Tuning a minibinder for a PTS sugar transporter subunit IIB

The target, PTS sugar transporter subunit IIB from Mediterraneibacter: MQGRPVKILIACGSGIATSTLAAQGVREICEERGIEAVIQKSNMSEVMSKASQVDIVFTTNMYREELPVPLMSVTALITGIGEEAVKKKCGDLLEEVASKI

The starting minibinder: SGPRISVAGARMMLLRAIGEPLGLSDEEIERSARRMARLVPPRVREVDLREAERAAAELRRRVREGWSPTELLDLAVQQFQELVRRAAQ

Predicted complex (target, then binder):
């Protein structure tokens, strides 16, 4: 078991619905994998400044700059296109991150 | 003042721009459109047609440039949200 909750940043463009749906999808994955997590939301302009404060960043927008923590798109959780593959990859990445904290 | 298209029509236009080149079935595209309806505030019924056409054209351009499925999907959602945001103003 992990020692503390994984700190997750959900970064989305404008619109509350996108961040809410992405956070719900990530939360469900954490529950399925038995991973404790704390989810924080931000807009895309805040990603660089907040990335150092979290363990992992999930986005629903293209982000091309390198971050000091893992970064992954979860747009598939909203659209359903390729969702099963993204759920598996997201869960595997979260397990990896949780093992290192 | 400019020509309008329903939000549902715009959503389908953008999804078809990436879904058909990626080999997605009509059923998969339709299911995704229903999932994406959750992104639309109730008061937004229509968006600017020319803006929707420009967004679809940009998506088709990125397909031709070989952007990954992930990048295309991110861009499609981003473009759709921008159409909705502008229509909500």
């Amino acid at each position: 078991m992990q020692g503390r909750p994984v700190k997750i940043l959900i970064a989305c463009g404008s619109g509350i619905a996108t961040s809410t749906l992405a956070a719900q999808g990530v939360r469900e994955i954490c529950e399925e994998r038995g991973i404790e997590a704390v989810i924080q939301k931000s807009n895309m302009s805040e990603v660089m400044s907040k990335a150092s404060q979290v363990d992992i960043v999930f986005t629903t927008n293209m982000y091309r700059e390198e971050l000091p923590v893992p970064l992954m798109s979860v747009t598939a959780l909203i659209t359903g296109i390729g969702e099963e593959a993204v759920k598996k990859k997201c869960g595997d990445l979260l397990e990896e991150v949780a093992s290192k904290i | 003042s400019g020509p309008r298209i329903s939000v549902a029509g715009a959503r389908m236009m953008l999804l078809r721009a990436i879904g058909e080149p990626l080999g997605l079935s009509d059923e998969e595209i339709e299911r995704s459109a229903r999932r994406m309806a959750r992104l639309v505030p109730p008061r937004v019924r229509e968006v600017d047609l020319r803006e929707a056409e420009r967004a679809a054209a940009e998506l088709r351009r990125r397909v031709r440039e070989g952007w990954s499925p992930t990048e295309l999907l991110d861009l499609a959602v981003q473009q759709f949200q921008e159409l909705v945001r502008r229509a909500a103003q």

The binder's second helix lies against target residues A17, L21 and L77 through E83. Its fourth helix reaches target T18, N61, M62, R64, S73 and T75. All structures and binding outcomes here are computed, and none comes from an assay. Each candidate is compared with the parent sequence, meaning the best design so far, and every change is in the binder.

Should I prioritize S32T + R35F + M36Y + L39V when choosing which binders to make?

Result: No, predicted binding falls sharply. All four sit in the second helix. In the parent, S32 hydrogen-bonds to the backbone of target T79, M36 packs against that residue, and L39 meets target A17 and I78. R35 bonds to the target's L77 backbone and forms a salt bridge with its E83, neither of which a phenylalanine side chain can do. The candidate has no reliable docked position, and no single change can be blamed.

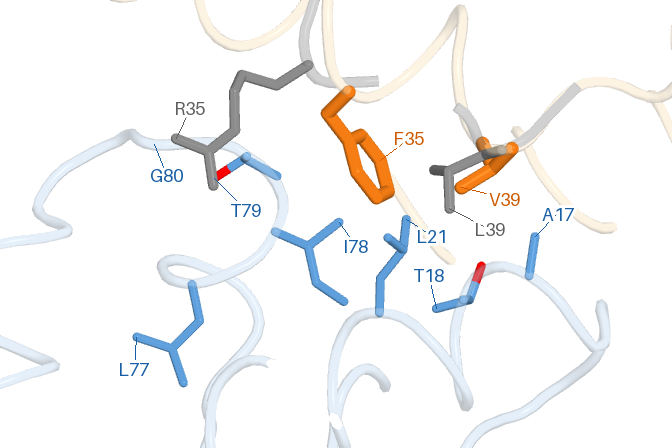
R35F and L39V near target A17, L21, L77 and I78, with old side chains gray, new ones orange and target residues blue. Throughout, dashed lines are the polar contacts of just the one model drawn; the discussion ignores those that don't recur across predictions.

What does R38E do to affinity for the target?

Result: It raises predicted affinity. R38, in the second helix, lies against target L21 and bonds to the backbone of target I78, whereas E38 makes no lasting contact. Binder R35 takes over the I78 bond and shifts its packing from target T79 to G80. Binder L39 gives up target I78 but gains a backbone hydrogen bond with A17. Removing a bulky positive neighbor may let R35 and the helix settle better. R38E is carried forward.

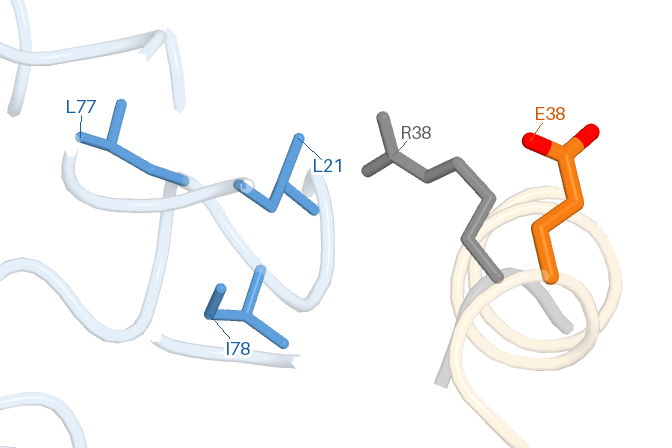
R38E beside target L21, L77 and I78.

Gain, loss or no change from L24A?

Result: A predicted loss. L24 reaches from a binder loop to pack against target I81, which alanine only grazes. Binder L73 picks up contacts with target A76 and T79, apparently without compensating. The exposed isoleucine seems to favor a nonpolar partner long enough to cover it.

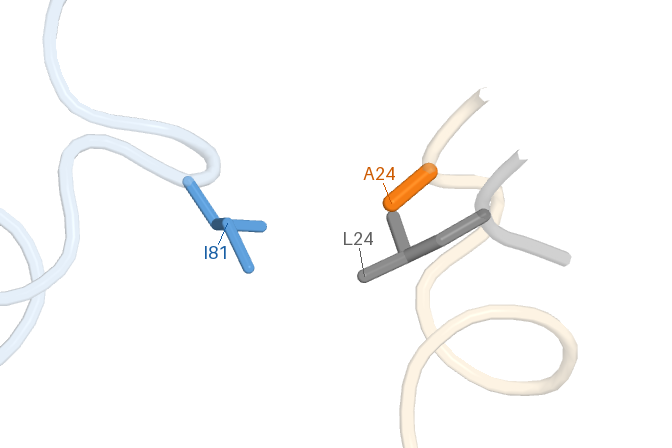
L24A beside target I81.

Does the L39F + P41Q + D74S + V77Q candidate bind less or more avidly than the parent sequence?

Result: Far less avidly, by prediction. In the parent, L39 nestles against target I16, A17 and L21, and loop residue P41 brushes target G15. On the fourth helix, D74 hydrogen-bonds to target S73 and T75, while V77 packs against T75. A short serine may not reach those partners, and glutamine makes a nonpolar contact polar. With no convincing pose, these remain guesses.

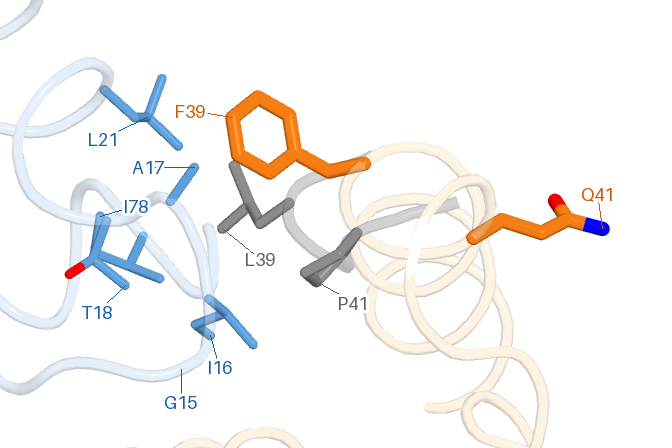
L39F and P41Q, laid onto the parent's pose, near target G15, I16, A17 and L21.

Is W67Y + E71Q + D74N + L75F worth prioritizing?

Result: No, modelled binding drops steeply. In the parent, loop residue W67 rests on target M62, and L75 of the fourth helix skims it. E71Q and D74N neutralize two acids on that helix, removing the charge that pairs with target R64 and altering the group that bonds to target S73 and T75. This could be costly, but the complex is too uncertain to separate the effects.

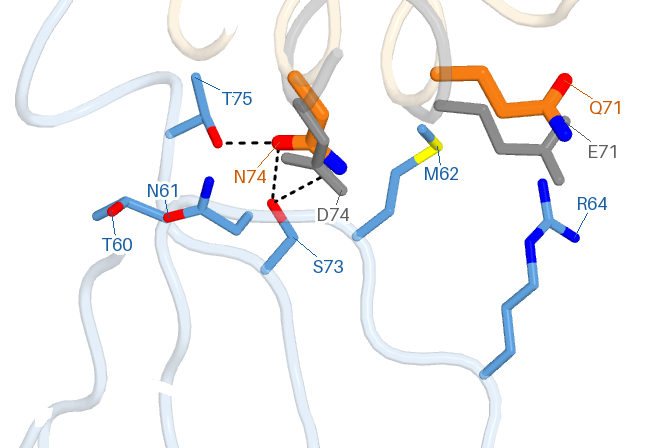
D74N and E71Q near target N61, M62, R64, S73 and T75.

How does R50A + W67Y + T70D + D74A affect affinity?

Result: It greatly lowers predicted affinity, leaving no dependable pose. R50, in the third helix, has no steady target partner in the parent, T70 in the fourth only brushes target S73, and W67 lies on target M62. Alanine cannot supply D74's side-chain hydrogen bonds, which makes D74A a plausible culprit, though it is not tested alone.

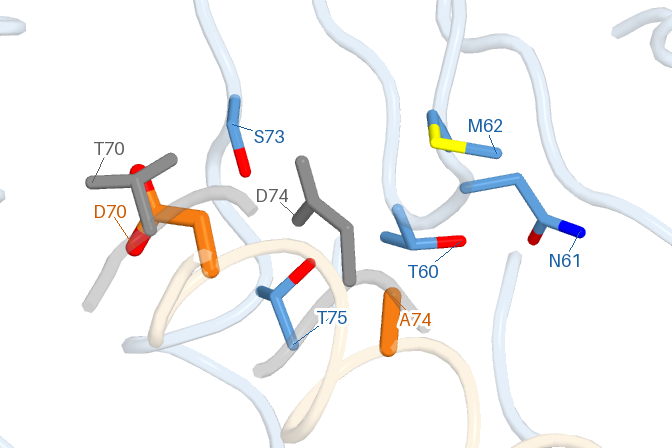
D74A and T70D near target N61, M62, S73 and T75.

Is L39V + L73W + Q78M + R85L a gain, a loss or no change?

Result: A large predicted loss. Along the parent's fourth helix, L73 packs against target I81, Q78 meets target N61, and R85 grazes target S14 and G15. Tryptophan might crowd I81, while valine at 39 might fall short of target L21. The candidate docks too uncertainly to check either idea.

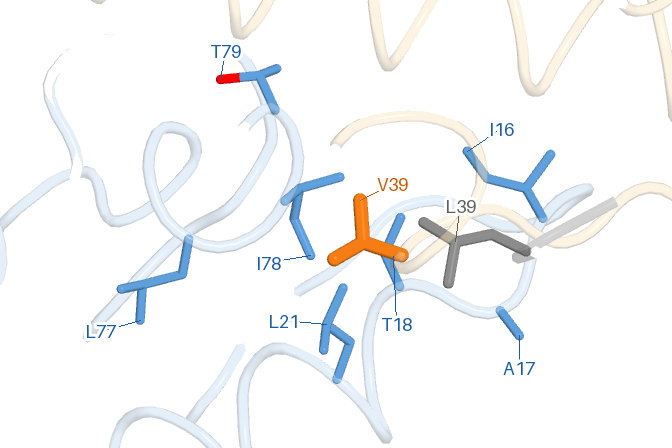
L39V, laid onto the parent's pose, near target I16, A17 and L21.

Compared with the parent sequence, how avidly does R35K + L39K + F80K + Q81N bind?

Result: Much less avidly in the model, with no trustworthy pose. Lysine keeps R35's charge but lacks the branched tip that can bond to several partners, here target L77, I78 and E83. L39K and F80K put charges where nonpolar groups cover target I16. Q81N shortens a fourth-helix side chain that bonds to target G13, T18 and N61. Any of these could contribute.

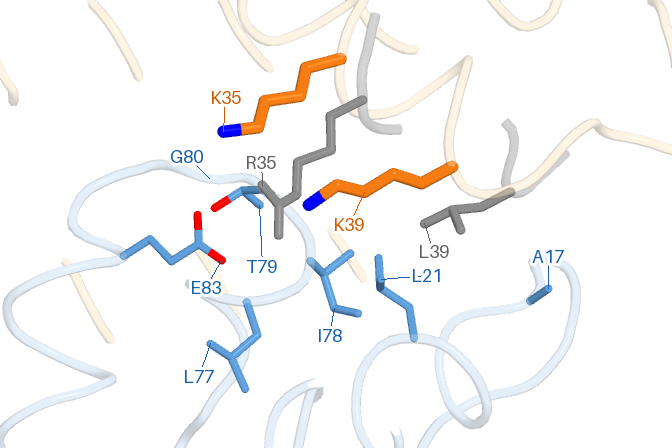
R35K and L39K, laid onto the parent's pose, near target A17, L21, L77, I78 and E83.

Should R11F + R43E + W67Y + Q79L move up the list of binders to make?

Result: Yes, predicted binding rises. Y67 keeps tryptophan's packing on target M62 and adds packing and a hydrogen bond with target R64. F11, in the first helix, grazes target T79, where arginine had no steady contact. Loop position 43 and fourth-helix position 79 have no lasting target partner before or after.

Elsewhere, binder L15, V40 and L73 gain contacts with target I81, I16 and T75 respectively, while binder L39 and V84 lose packing on target A17 and G15. The credit belongs to the group, and all four changes are carried forward.

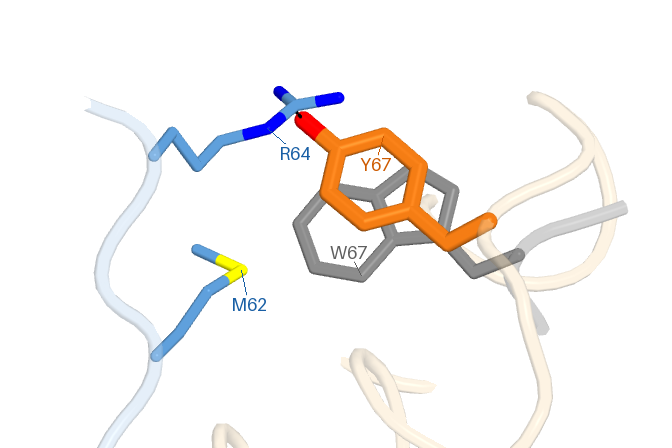
W67Y beside target M62 and R64.

What happens to affinity with G2P + E30R + D48S + Q78E?

Result: Predicted affinity is about unchanged, so the parent stays. Positions 2, 30 and 48, in a loop, the second helix and a strand, make no steady target contact with either residue. E78 packs against target N61 as Q78 does, suggesting that this contact depends more on shape than on charge.

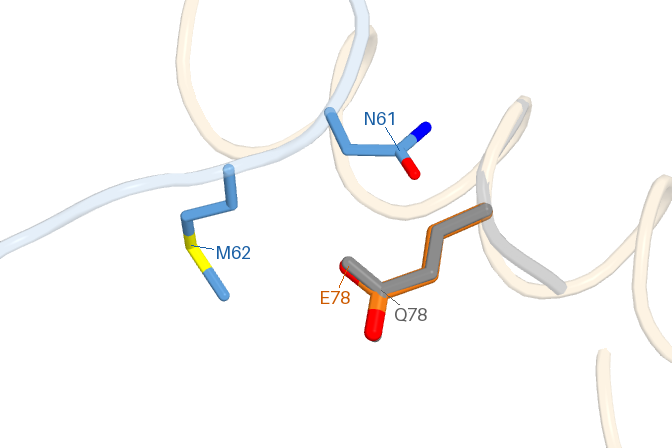
Q78E beside target N61 and M62.

Gain, loss or no change from L39F alone?

Result: A predicted loss. Like leucine, phenylalanine keeps the backbone bond to target A17 and the packing on L21. Farther away, binder R85 stops packing on target S14 and G15. The rigid ring may nudge the binder out of place, but the local contacts do not explain the drop.

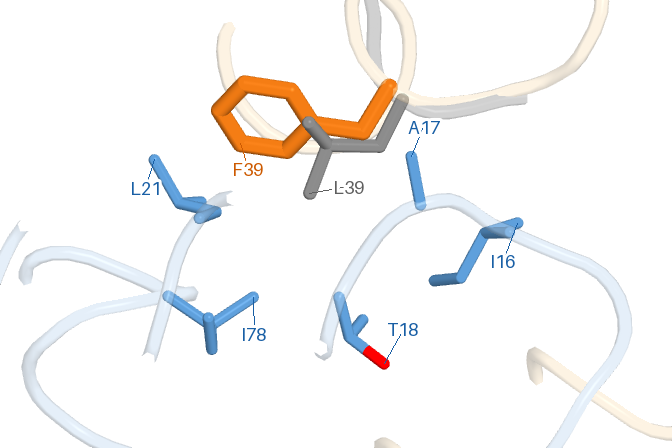
L39F near target I16, A17, L21 and I78.

Does R35L + V40W + D74K + Q81S bind less or more avidly than the parent sequence?

Result: It is expected to bind far less avidly, and no credible pose emerges. Three hubs of hydrogen bonding change together. Leucine cannot pair with target E83, lysine reverses the charge beside target S73 and T75, and serine probably cannot span target G13, T18 and N61. Tryptophan also adds bulk where loop residue V40 meets target I16. Their separate costs are unknown.

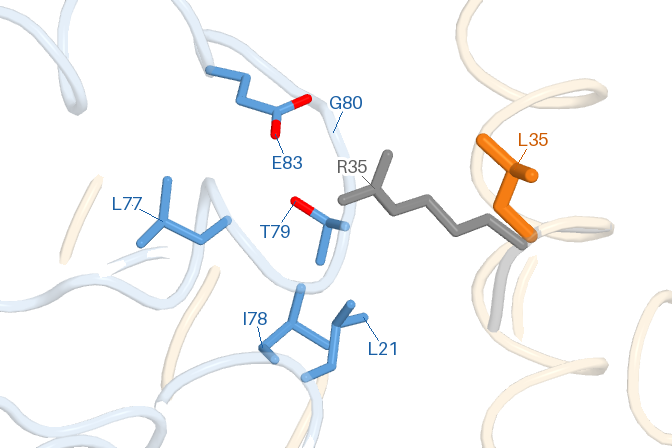
R35L, laid onto the parent's pose, near target L77, I78, G80 and E83.

Should I prioritize the reversal Y67W?

Result: There is no particular reason to, as predicted binding is about the same. Tryptophan still packs on target M62 but loses tyrosine's contacts with R64. That hydrogen bond therefore seems dispensable, and is unlikely to explain the earlier gain by itself. The parent keeps Y67.

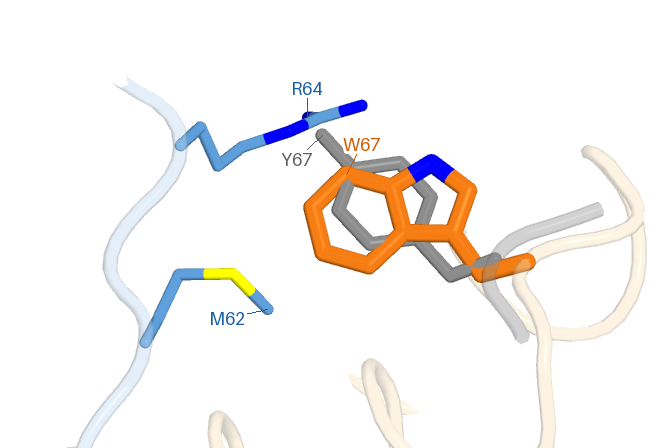
Y67W beside target M62 and R64.

What does P41F do to affinity?

Result: It lowers computed affinity. Proline only brushes target G15, and phenylalanine finds no steady partner. Yet binder R35 loses its packing on target G80, and binder L39 and Q81 lose their bonds to the backbone of target A17 and G13. Proline restricts backbone motion, so it may hold this loop in a shape that supports contacts elsewhere.

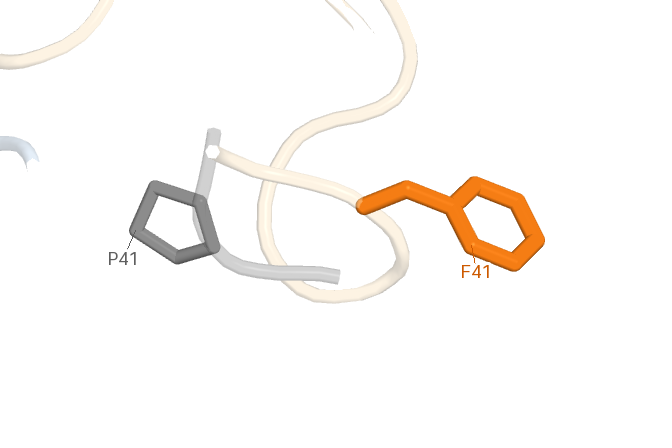
P41F, with the parent laid onto the new pose and no target residue near enough to draw.

Does F11I bring a gain, a loss or no change?

Result: Essentially no predicted change. The slight touch on target T79 disappears, as does binder V40's packing on target I16. An aromatic ring seems unnecessary at this first-helix position, though the parent retains F11.

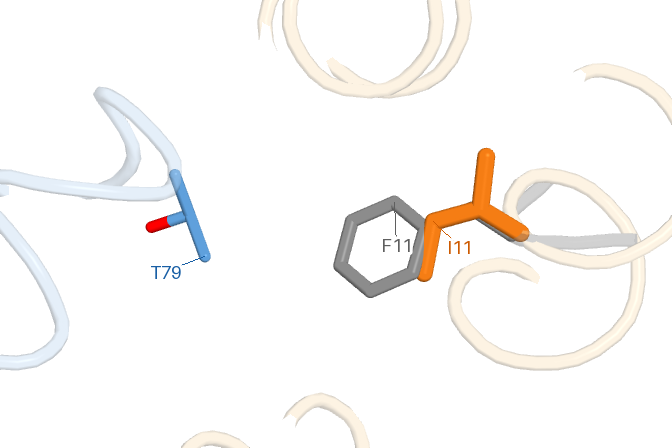
F11I near target T79.

Is R85N a less or more avid binder than the parent sequence?

Result: It is predicted to bind about equally avidly, and R85 stays. From the fourth helix, asparagine preserves the hydrogen bond to the backbone of target S14 while giving up packing on S14 and G15. That packing appears to matter little, so its loss is also an unlikely explanation for the L39F result.

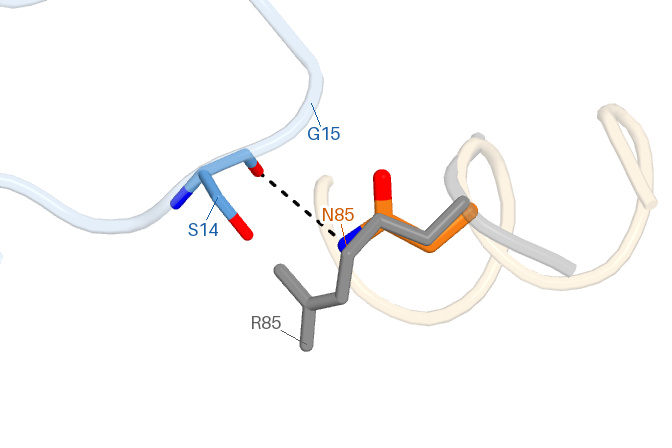
R85N beside target S14 and G15.

The best design overall carries R11F + R38E + R43E + W67Y + Q79L. It has a confidently modelled interface and is predicted to bind far better than the start.

Its sequence: SGPRISVAGAFMMLLRAIGEPLGLSDEEIERSARRMAELVPPEVREVDLREAERAAAELRRRVREGYSPTELLDLAVQLFQELVRRAAQ

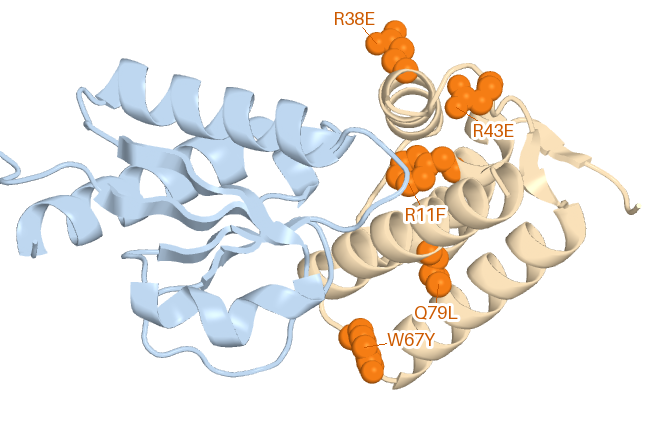
The final complex, with the target pale blue, the binder pale orange and side chains that differ from the start as orange spheres.

What does this target want from a binder? The predictions favor nonpolar cover for its exposed hydrophobic residues. Binder L15, L24 and L73 meet target I81, binder V40, F80 and V84 meet target I16, and binder L39 meets target L21. An aromatic at binder position 67 lies on target M62, with tyrosine and tryptophan serving about equally.

The favored polar contacts come from binder R35, to the target's L77 and I78 backbone and E83; binder D74, to target S73 and T75; binder Q81, to target G13, T18 and N61; and binder E71, to target R64. These positions are changed only in groups, always with large predicted losses, so keeping them is prudent although their individual worth is unknown.

On the binder, the predictions prefer glutamate to arginine at 38 and tolerate isoleucine at 11 and asparagine at 85. They argue against shrinking L24 to alanine, putting phenylalanine in place of L39 or P41, and replacing several central contacts at once.